Scientist: The surface this antibody Fv covers on the DUF424 domain-containing protein from Sulfolobaceae spans several strands, a helix and nearby loops.

The target sequence: MKVSLNIIRREGYVFVNICEPELIGKTFKEGEVNLVINKEFYEGQEVSLDYAFSLLDEANVVSIVGNKIIEEAVKRGFLKEEGVISIQGVKFAQIYNM

The starting design: VH: QVQLQESGPGLVKPSETLSLTCTVSGFSDSILIIHWVRQAPGKGLEWLGVIILGGSTDYNTPFTSRLTISVDTSKNQFSLKLSSVTAADTAVYYCARERLIYFEHWGQGTLVTVSS VL: EIVLTQSPDFQSVTPKEKVTITCRASQSLNNKLHWYQQKPDQSPKLLIKHASTLHSGIPSRFSGSGSGTDFTLTINSLEAEDAATYYCQQFYNETATFGQGTKLEIK

The predicted pose of the binder on its target:
């Protein structure tokens, strides 16, 4: 599967943002929690899932949006299910390698 | 396996524009972020600038008035143009592919000599 | 601009010696400092990424250490093929810089 990969470099920190492309630009709200998938943060180049996963331990912060991506990340042991947030059925998680 | 190959004329006259192409192959379903780096004979590495496949660029400050980096996305070809060249621009020119803030793959380099 | 200063500029070395090269940054890089080897008439080759992570296919005699502003590349038990110029590199806010280089020659 293809995913959107955006890399942001700010003041010595590397952010890797991985998103299912169809979710970019959408907002999901549940109670007081908002998940905003803004283009500046998430829109990037489409890459393979395997390539995106090869970057997970090299970035300072990884943000992942999308049920298929997160399900596979949990299956491969990159994420624990307990660390996954779901908002209107859309899964989101972060990895910190500070 | 990712491969990069620089091409262009080996000789350029002073005051003319140096024009090079970097052709990238062997990249399937991975990000392309291409840097240009040069090395004058007997000197160290000098970073020139970067482009991502979507066309966003950043240039090393001394070159901002003379340097243009561009991409033809239909051919995965990256171009460097350096205007108003002098003998100081004689160097081996490399393209390099960034993974995450480091250069994992490098082309062979191409020597450009600026001479009358 | 972030300036990277390497030391020494040149070193004559004997096979089997332990060799250290330093790179000092003008501001903190955390661990985002990378090392390259360039042999004569060749393109640079990535050795170490993120200060201490050995790149795939690089011999284990190479190692990197440091964080912040002070970084070290170490060659444990130098081999003749390690005669080359070594560069440190950083990439901050979309701009990159290289150290001036350290040339190792075999005695």
């Amino acid at each position: 599967m293809k995913v959107s990969l955006n890399i942001i470099r700010r003041e010595g920190y590397v952010f890797v943002n991985i998103c299912e492309p169809e979710l970019i630009g959408k907002t999901f709200k549940e109670g007081e929690v908002n998940l905003v998938i803004n283009k500046e943060f998430y829109e990037g180049q489409e890459v393979s899932l395997d390539y995106a996963f090869s970057l997970l331990d090299e970035a300072n912060v990884v943000s992942i949006v999308g049920n298929k991506i997160i399900e596979e990340a949990v299956k491969r042991g990159f994420l624990k299910e307990e660390g996954v947030i779901s908002i209107q059925g859309v899964k989101f998680a972060q990895i910190y390698n500070m | 396996q990712v491969q990069l190959q620089e091409s262009g004329p080996g000789l350029v006259k002073p005051s003319e524009t140096l024009s090079l192409t970097c052709t990238v192959s062997g990249f399937s379903d991975s990000i392309l972020i291409i840097h240009w780096v040069r090395q004058a004979p007997g000197k160290g590495l000098e970073w020139l600038g970067v482009i991502i496949l979507g066309g966003s660029t950043d240039y090393n400050t001394p070159f901002t008035s003379r340097l243009t980096i561009s991409v033809d996305t239909s051919k995965n070809q990256f171009s460097l143009k350096l205007s108003s060249v002098t003998a100081a621009d004689t160097a081996v020119y490399y393209c390099a592919r960034e993974r995450l803030i480091y250069f994992e793959h490098w082309g062979q380099g191409t020597l450009v000599t600026v001479s009358s | 601009e972030i300036v990277l200063t390497q030391s020494p500029d040149f070193q004559s070395v004997t096979p089997k010696e332990k060799v250290t090269i330093t790179c000092r940054a003008s501001q903190s890089l955390n661990n985002k400092l990378h090392w390259y080897q360039q042999k004569p008439d060749q393109s640079p080759k990535l050795l170490i990424k993120h200060a201490s992570t050995l790149h795939s296919g690089i011999p284990s005699r190479f190692s990197g250490s440091g964080s912040g502003t002070d970084f070290t590349l170490t060659i444990n038990s130098l081999e003749a093929e390690d005669a080359a110029t070594y560069y440190c590199q950083q990439f901050y806010n979309e701009t990159a810089t290289f150290g001036q280089g350290t040339k190792l020659e075999i005695k």

How do they meet?

Colleague: Every structure and outcome here is a computational prediction rather than a measurement. Numbering is sequential along each chain; binder residues are marked VH or VL, and unmarked ones are the target's. CDR-H1 lies over Lys2, Gln45, Ser48 and Tyr51, CDR-H3 reaches from Arg9 on a strand to Glu58 on the helix, and CDR-L3 meets the loop at Glu11 and Gly12. Each variant is built on the current lead and replaces it only by outperforming it.

Scientist: What happens with VH aspartate 29 to tyrosine and VL lysine 49 to histidine?

Colleague: VH Asp29 forms a salt bridge with Lys2 and pairs backbones with Ser48, while framework VL Lys49 grazes Glu58. The variant underperforms the start by a wide margin in silico. No reliable pose emerges, so the lost charge pair is only a possible cause.

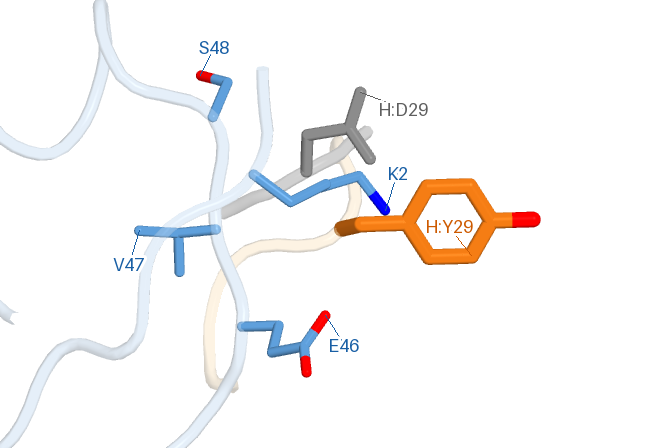
VH aspartate 29 to tyrosine, overlaid on the earlier pose near Lys2 and Ser48, with the old side chain gray, the new one orange and target residues blue. Here and below, any dashes link polar atoms that lie close in one sampled model; some don't hold up in repeat predictions, and the text doesn't count them.

Scientist: And VH aspartate 29 to leucine, VH isoleucine 101 to aspartate and VL asparagine 93 to lysine?

Colleague: Besides the Lys2 bridge, this involves VH Ile101, resting against Arg9 and Val14, and VL Asn93, hydrogen-bonded to the Glu11 backbone. In silico it underperforms severely and cannot be placed with confidence. A charge beside nonpolar Val14 may be costly, but any of the edits could be responsible.

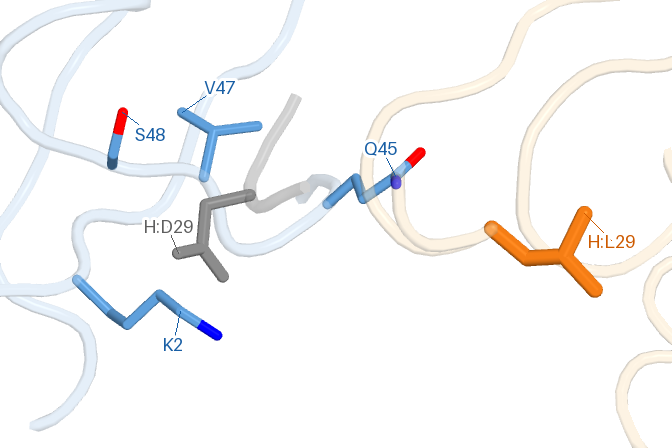
VH aspartate 29 to leucine, overlaid on the earlier pose near Lys2 and Ser48.

Scientist: What about VH aspartate 29 to glycine, VH serine 30 to glutamate and VH threonine 57 to serine?

Colleague: VH Asp29 pairs with Lys2, VH Ser30 lies against Tyr51, and VH Thr57 has no lasting contact. The variant ties with the current lead in silico and is not kept. VH Gly29 loses the salt bridge but retains the Ser48 backbone bond, and VH Glu30 still meets Tyr51. The bridge may be dispensable, or another edit may offset its loss.

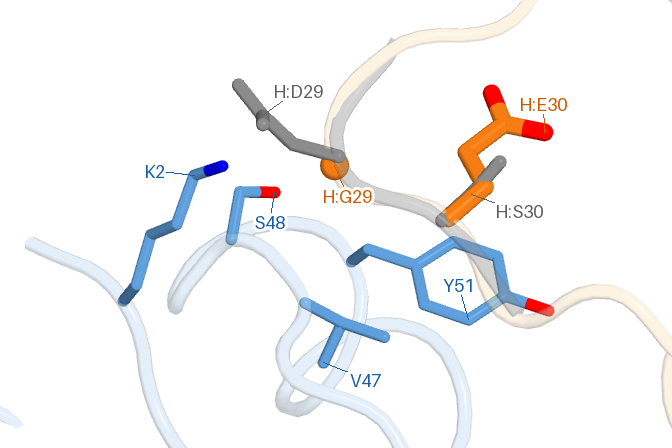
VH aspartate 29 to glycine and VH serine 30 to glutamate, with Lys2, Ser48 and Tyr51.

Scientist: Suppose VH aspartate 29 to tyrosine comes with VH leucine 100 to aspartate?

Colleague: While VH Asp29 meets Lys2 and Ser48, VH Leu100 nestles among Ile7, Val14, Val16, Leu55 and Glu58. This variant greatly underperforms in silico, leaving no trustworthy pose. A carboxylate probably suits that greasy patch with its acidic rim poorly, although VH Tyr29 also appeared in an earlier steep drop.

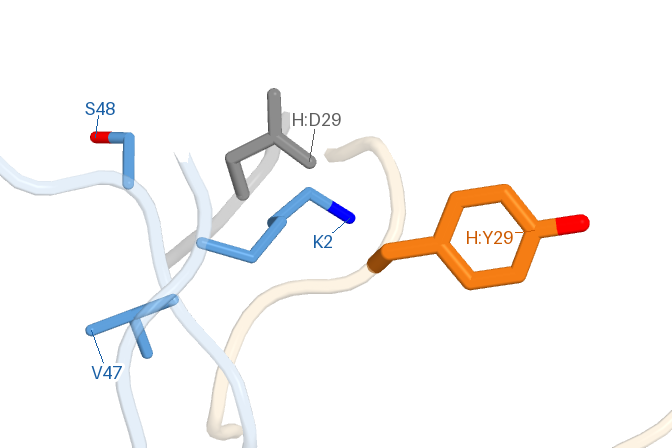
VH aspartate 29 to tyrosine, overlaid on the earlier pose beside Lys2, Val47 and Ser48.

Scientist: How about VH arginine 97 to tyrosine and VL asparagine 93 to serine?

Colleague: VH Arg97 hydrogen-bonds to Tyr51, and VL Asn93 to the Glu11 backbone. The pair underperforms in silico. VH Tyr97 also bonds to Tyr51, and VH Leu100 gains contact with Ala59, but VL Ser93 lets go of the loop. Serine's shorter reach may contribute.

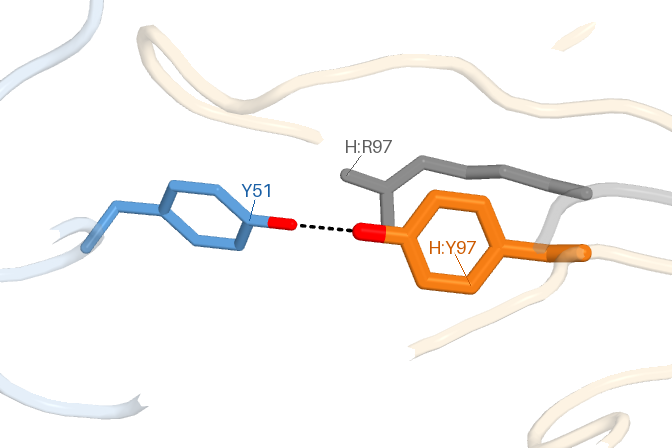
VH arginine 97 to tyrosine, with Tyr51.

Scientist: And VH serine 30 to glutamate with VH glycine 54 to asparagine?

Colleague: VH Ser30 touches Tyr51, and VH Gly54 has no stable partner. In silico the variant outperforms the start and becomes the current lead. VH Glu30 still lies against Tyr51 and VH Asn54 stays unengaged, so the contacts do not explain the gain or show which edit supplies it.

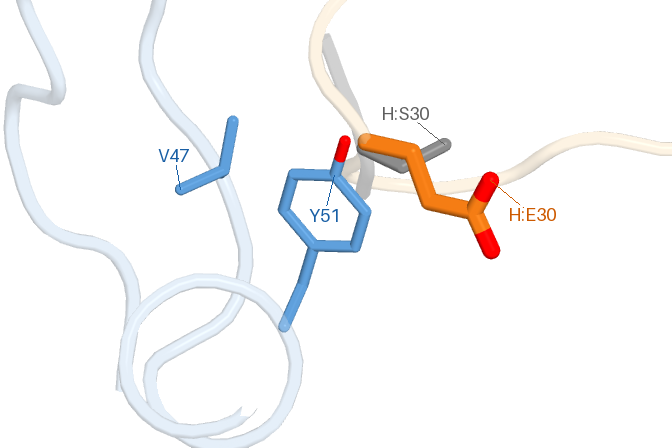
VH serine 30 to glutamate, with Val47 and Tyr51.

Scientist: What comes of VH leucine 32 to glutamine and VL asparagine 93 to threonine?

Colleague: VH Leu32 bonds through its backbone to Gln45, and VL Asn93 now only brushes Glu11. The result underperforms in silico. VH Gln32 scarcely reaches Gln45, and VL Thr93 is disengaged. Hydrogen bonds from VH Arg97 to Tyr51 and VL His50 to Glu58 vanish, though VL Lys49 gains a salt bridge to Glu58. The leucine may help position its own backbone.

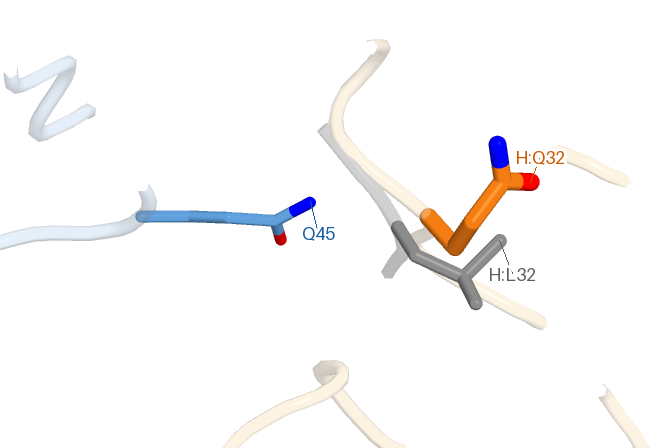
VH leucine 32 to glutamine, with Gln45.

Scientist: What about VH arginine 99 to serine and VL tyrosine 92 to arginine?

Colleague: VH Arg99 hydrogen-bonds to Ser54, leans on Leu55 and pairs with Glu58, while VL Tyr92 covers Glu11 and Gly12. In silico this underperforms the current lead. VH Ser99 merely skims the helix, and VL Arg92 keeps only Gly12. VL Lys49 bridges to Glu58, but VH Leu32 and VH Leu53 lose their hold on Gln45, and VH Arg97 its bond to Tyr51. Serine probably lacks the reach and charge this helix favors, though the edits are not separated.

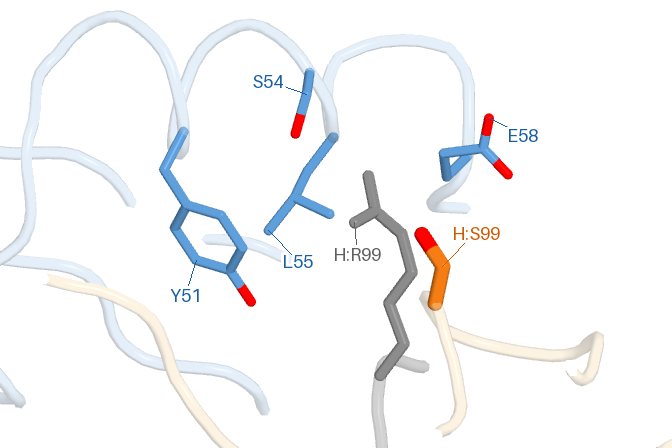
VH arginine 99 to serine, with Ser54, Leu55 and Glu58.

Scientist: And VH isoleucine 31 to proline, VH isoleucine 101 to glycine and VL asparagine 30 to leucine?

Colleague: VH Ile31 sits against Leu5, Ile7, Gln45 and Tyr51, VH Ile101 against Arg9 and Val14, and VL Asn30 makes no persistent contact. Together the edits outperform the current lead in silico, and all carry forward. VH Pro31 fits against Leu5, Val47 and Tyr51, VH Gly101 hardly meets Arg9, and VL Leu30 reaches Gly12 and Tyr13. VL Lys32 gains a bond to Asn60 and VL His50 presses on Glu58, while VH Arg97 loses its Tyr51 bond and VH Arg99 its Leu55 contact. New nonpolar packing may outweigh the losses, but no single edit can be credited.

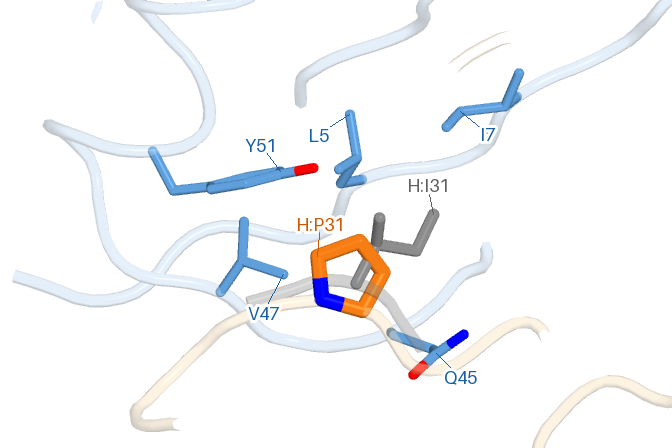
VH isoleucine 31 to proline, with Leu5, Ile7, Gln45, Val47 and Tyr51.

Scientist: How do VH leucine 53 to glycine and VL threonine 95 to proline fare?

Colleague: VH Leu53 rests on Gln45, and VL Thr95 has no regular target partner. The variant underperforms heavily in silico, with no dependable pose. Glycine removes a packing side chain and proline could reshape CDR-L3; either might be the cause.

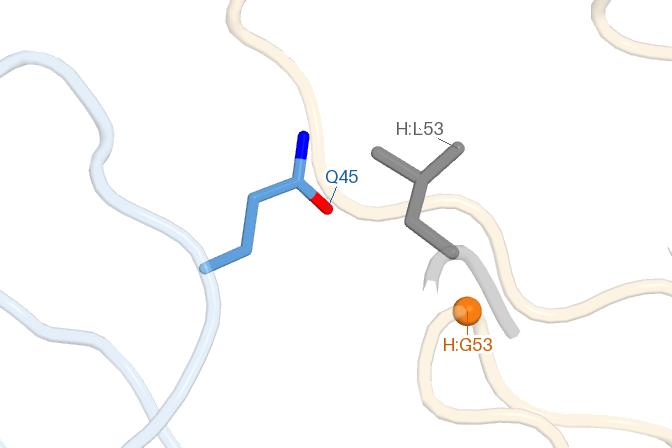
VH leucine 53 to glycine, with Gln45.

Scientist: What does VH serine 28 to proline do alone?

Colleague: VH Ser28 makes no sustained contact. This edit outperforms in silico and joins the current lead. VH Pro28 is also unengaged, but VH Pro31 now touches Gln45, while VH Asp29 stops packing against Lys2 and Val47. Proline restricts the backbone, so it plausibly steadies CDR-H1 in a useful shape.

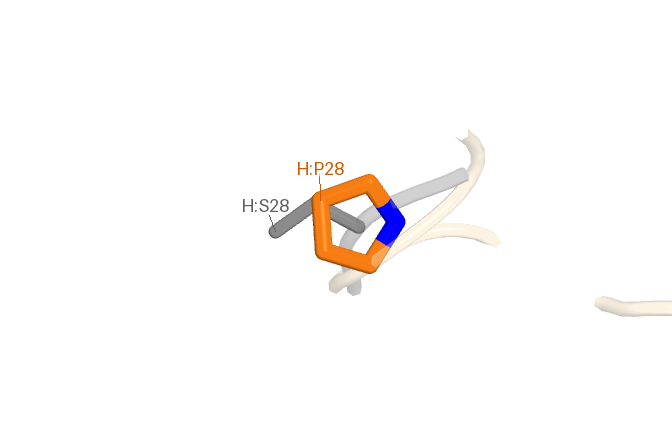
VH serine 28 to proline, with no target residue near enough to draw.

Scientist: And VL serine 52 to threonine, VL phenylalanine 91 to serine and VL alanine 96 to leucine?

Colleague: Only VL Phe91 has a steady partner, lying against Arg9. The variant comes out about level in silico, so the current lead stays. VL Ser91 bonds through its backbone to Arg9, VL Leu96 grazes Arg9, and VL Thr52 stays clear. VL Lys32 and VL Tyr92 gain contacts with Gly12. These additions may compensate for the missing ring.

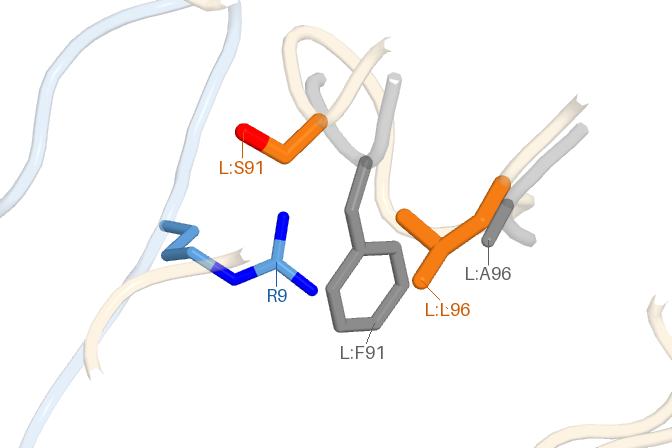
VL phenylalanine 91 to serine and VL alanine 96 to leucine, with Arg9.

Scientist: What about VH arginine 99 to leucine, VH glycine 101 to tyrosine and VL asparagine 93 to glutamate?

Colleague: VH Arg99 holds Ser54 and Glu58, VH Gly101 brushes Arg9, and VL Asn93 skims Arg9 through Gly12. In silico the combination underperforms drastically, and its placement is uncertain. Leucine cannot reproduce arginine's polar bonds, and tyrosine may crowd the Arg9 strand, but both explanations are inferences.

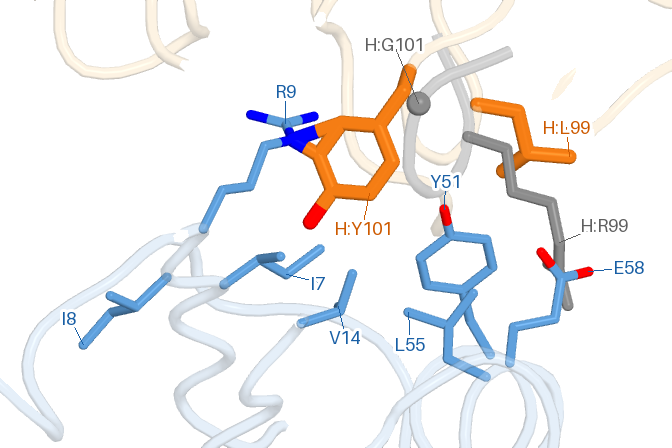
VH arginine 99 to leucine and VH glycine 101 to tyrosine, with Arg9, Val14, Leu55 and Glu58.

Scientist: How about VH leucine 32 to serine and VH leucine 53 to asparagine?

Colleague: Both leucines engage Gln45, the former by a backbone bond and the latter by packing. The variant underperforms in silico. VH Asn53 keeps its contact, but VH Ser32 loses the bond and VH Pro31 slips off Gln45. VH Glu30 gains a backbone bond there, and VH Asp29 packs against Lys2 again. As with glutamine, a polar residue at VH position 32 may shift the loop.

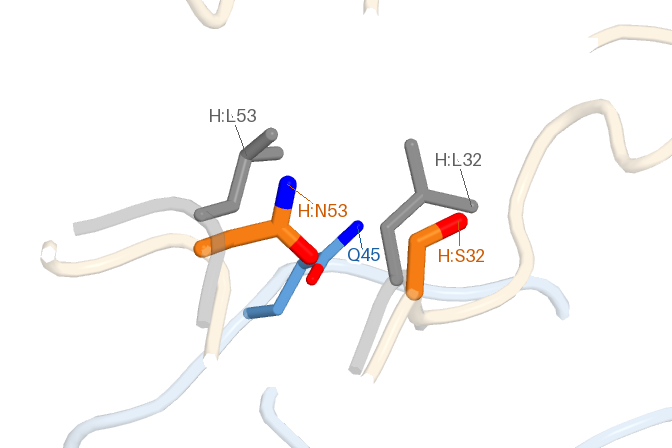
VH leucine 53 to asparagine and VH leucine 32 to serine, with Gln45.

Scientist: And VH arginine 97 to tryptophan with VH glutamate 98 to glutamine?

Colleague: VH Arg97 now just brushes Tyr51, while VH Glu98 forms a salt bridge with Arg9. This pair underperforms by a large margin in silico and yields no convincing pose. Neutralizing Arg9's partner is a likely cost, though tryptophan's bulk could also disturb CDR-H3.

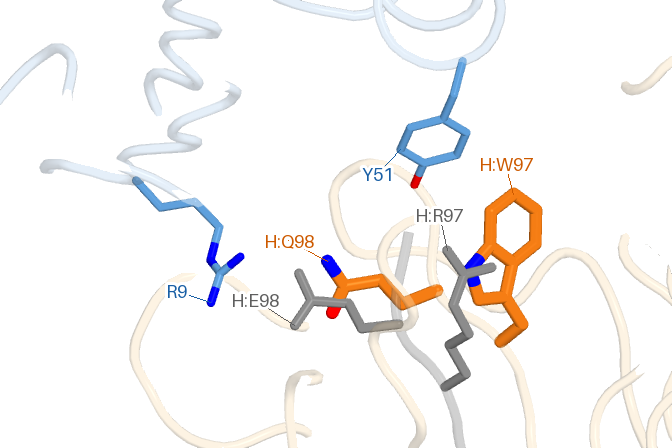
VH glutamate 98 to glutamine and VH arginine 97 to tryptophan, with Arg9 and Tyr51.

Scientist: What does VH glutamate 30 to phenylalanine do?

Colleague: VH Glu30 lies against Tyr51. In silico the edit sharply underperforms. VH Phe30 still meets Tyr51, but VH Asp29 trades its backbone pairing with Ser48 for a different hydrogen bond, while VL Lys32 and VL Tyr92 gain Gly12 contacts. The ring may pull CDR-H1 out of line with that strand, although the contacts only partly explain so large a drop.

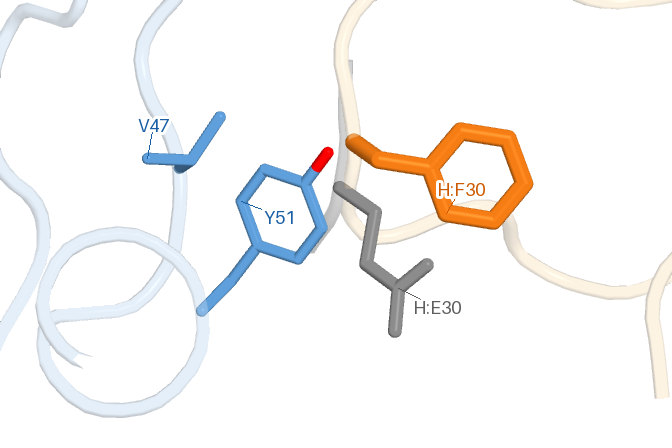
VH glutamate 30 to phenylalanine, with Val47 and Tyr51.

Scientist: Which design is best overall?

Colleague: The one carrying VH Pro28, VH Glu30, VH Pro31, VH Asn54, VH Gly101 and VL Leu30. It far outperforms the start in silico, with a confidently predicted interface.

Its sequence: VH: QVQLQESGPGLVKPSETLSLTCTVSGFPDEPLIIHWVRQAPGKGLEWLGVIILNGSTDYNTPFTSRLTISVDTSKNQFSLKLSSVTAADTAVYYCARERLGYFEHWGQGTLVTVSS VL: EIVLTQSPDFQSVTPKEKVTITCRASQSLLNKLHWYQQKPDQSPKLLIKHASTLHSGIPSRFSGSGSGTDFTLTINSLEAEDAATYYCQQFYNETATFGQGTKLEIK

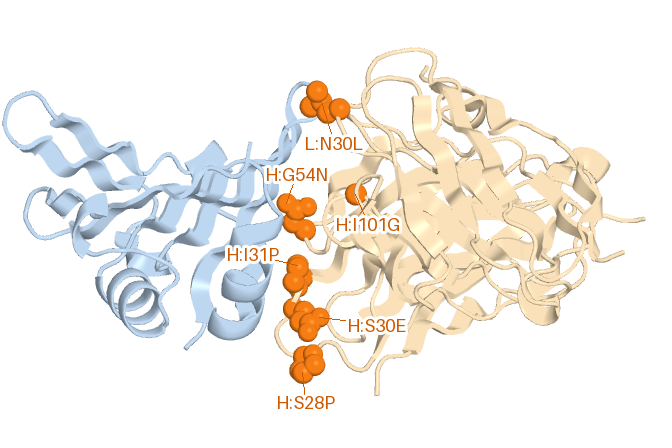
The whole final complex, with the target pale blue, the binder pale orange and side chains that differ from the start as orange spheres.

Scientist: So what does this target want from a binder?

Colleague: The predictions favor a nonpolar center flanked by matched charges: VH Leu100 against Ile7 and Leu55, acidic VH Glu98 for Arg9, and long, basic VH Arg99 for Ser54 and Glu58. VH Tyr102 and VL His50 add hydrogen bonds to Glu58.

They also favor a proline-stiffened CDR-H1, with VH Pro31 on Leu5, Val47 and Tyr51, backbone bonds from VH Asp29 to Ser48 and VH Leu32 to Gln45, and nearby VH Leu53 covering Gln45. From Arg9 to Tyr13, nonpolar or aromatic VL Leu30, VL Phe91 and VL Tyr92 supply packing, though serine at VL position 91 is tolerated alongside other edits. VL Lys32 bonds to Gly12 and Asn60.

The clearest thing to avoid is phenylalanine at VH position 30. Less certainly, because those edits come in combinations, the predictions disfavor an acid at VH 100, uncharged residues at VH 98 or 99, bulky ones at VH 29, polar ones at VH 32 and glycine at VH 53.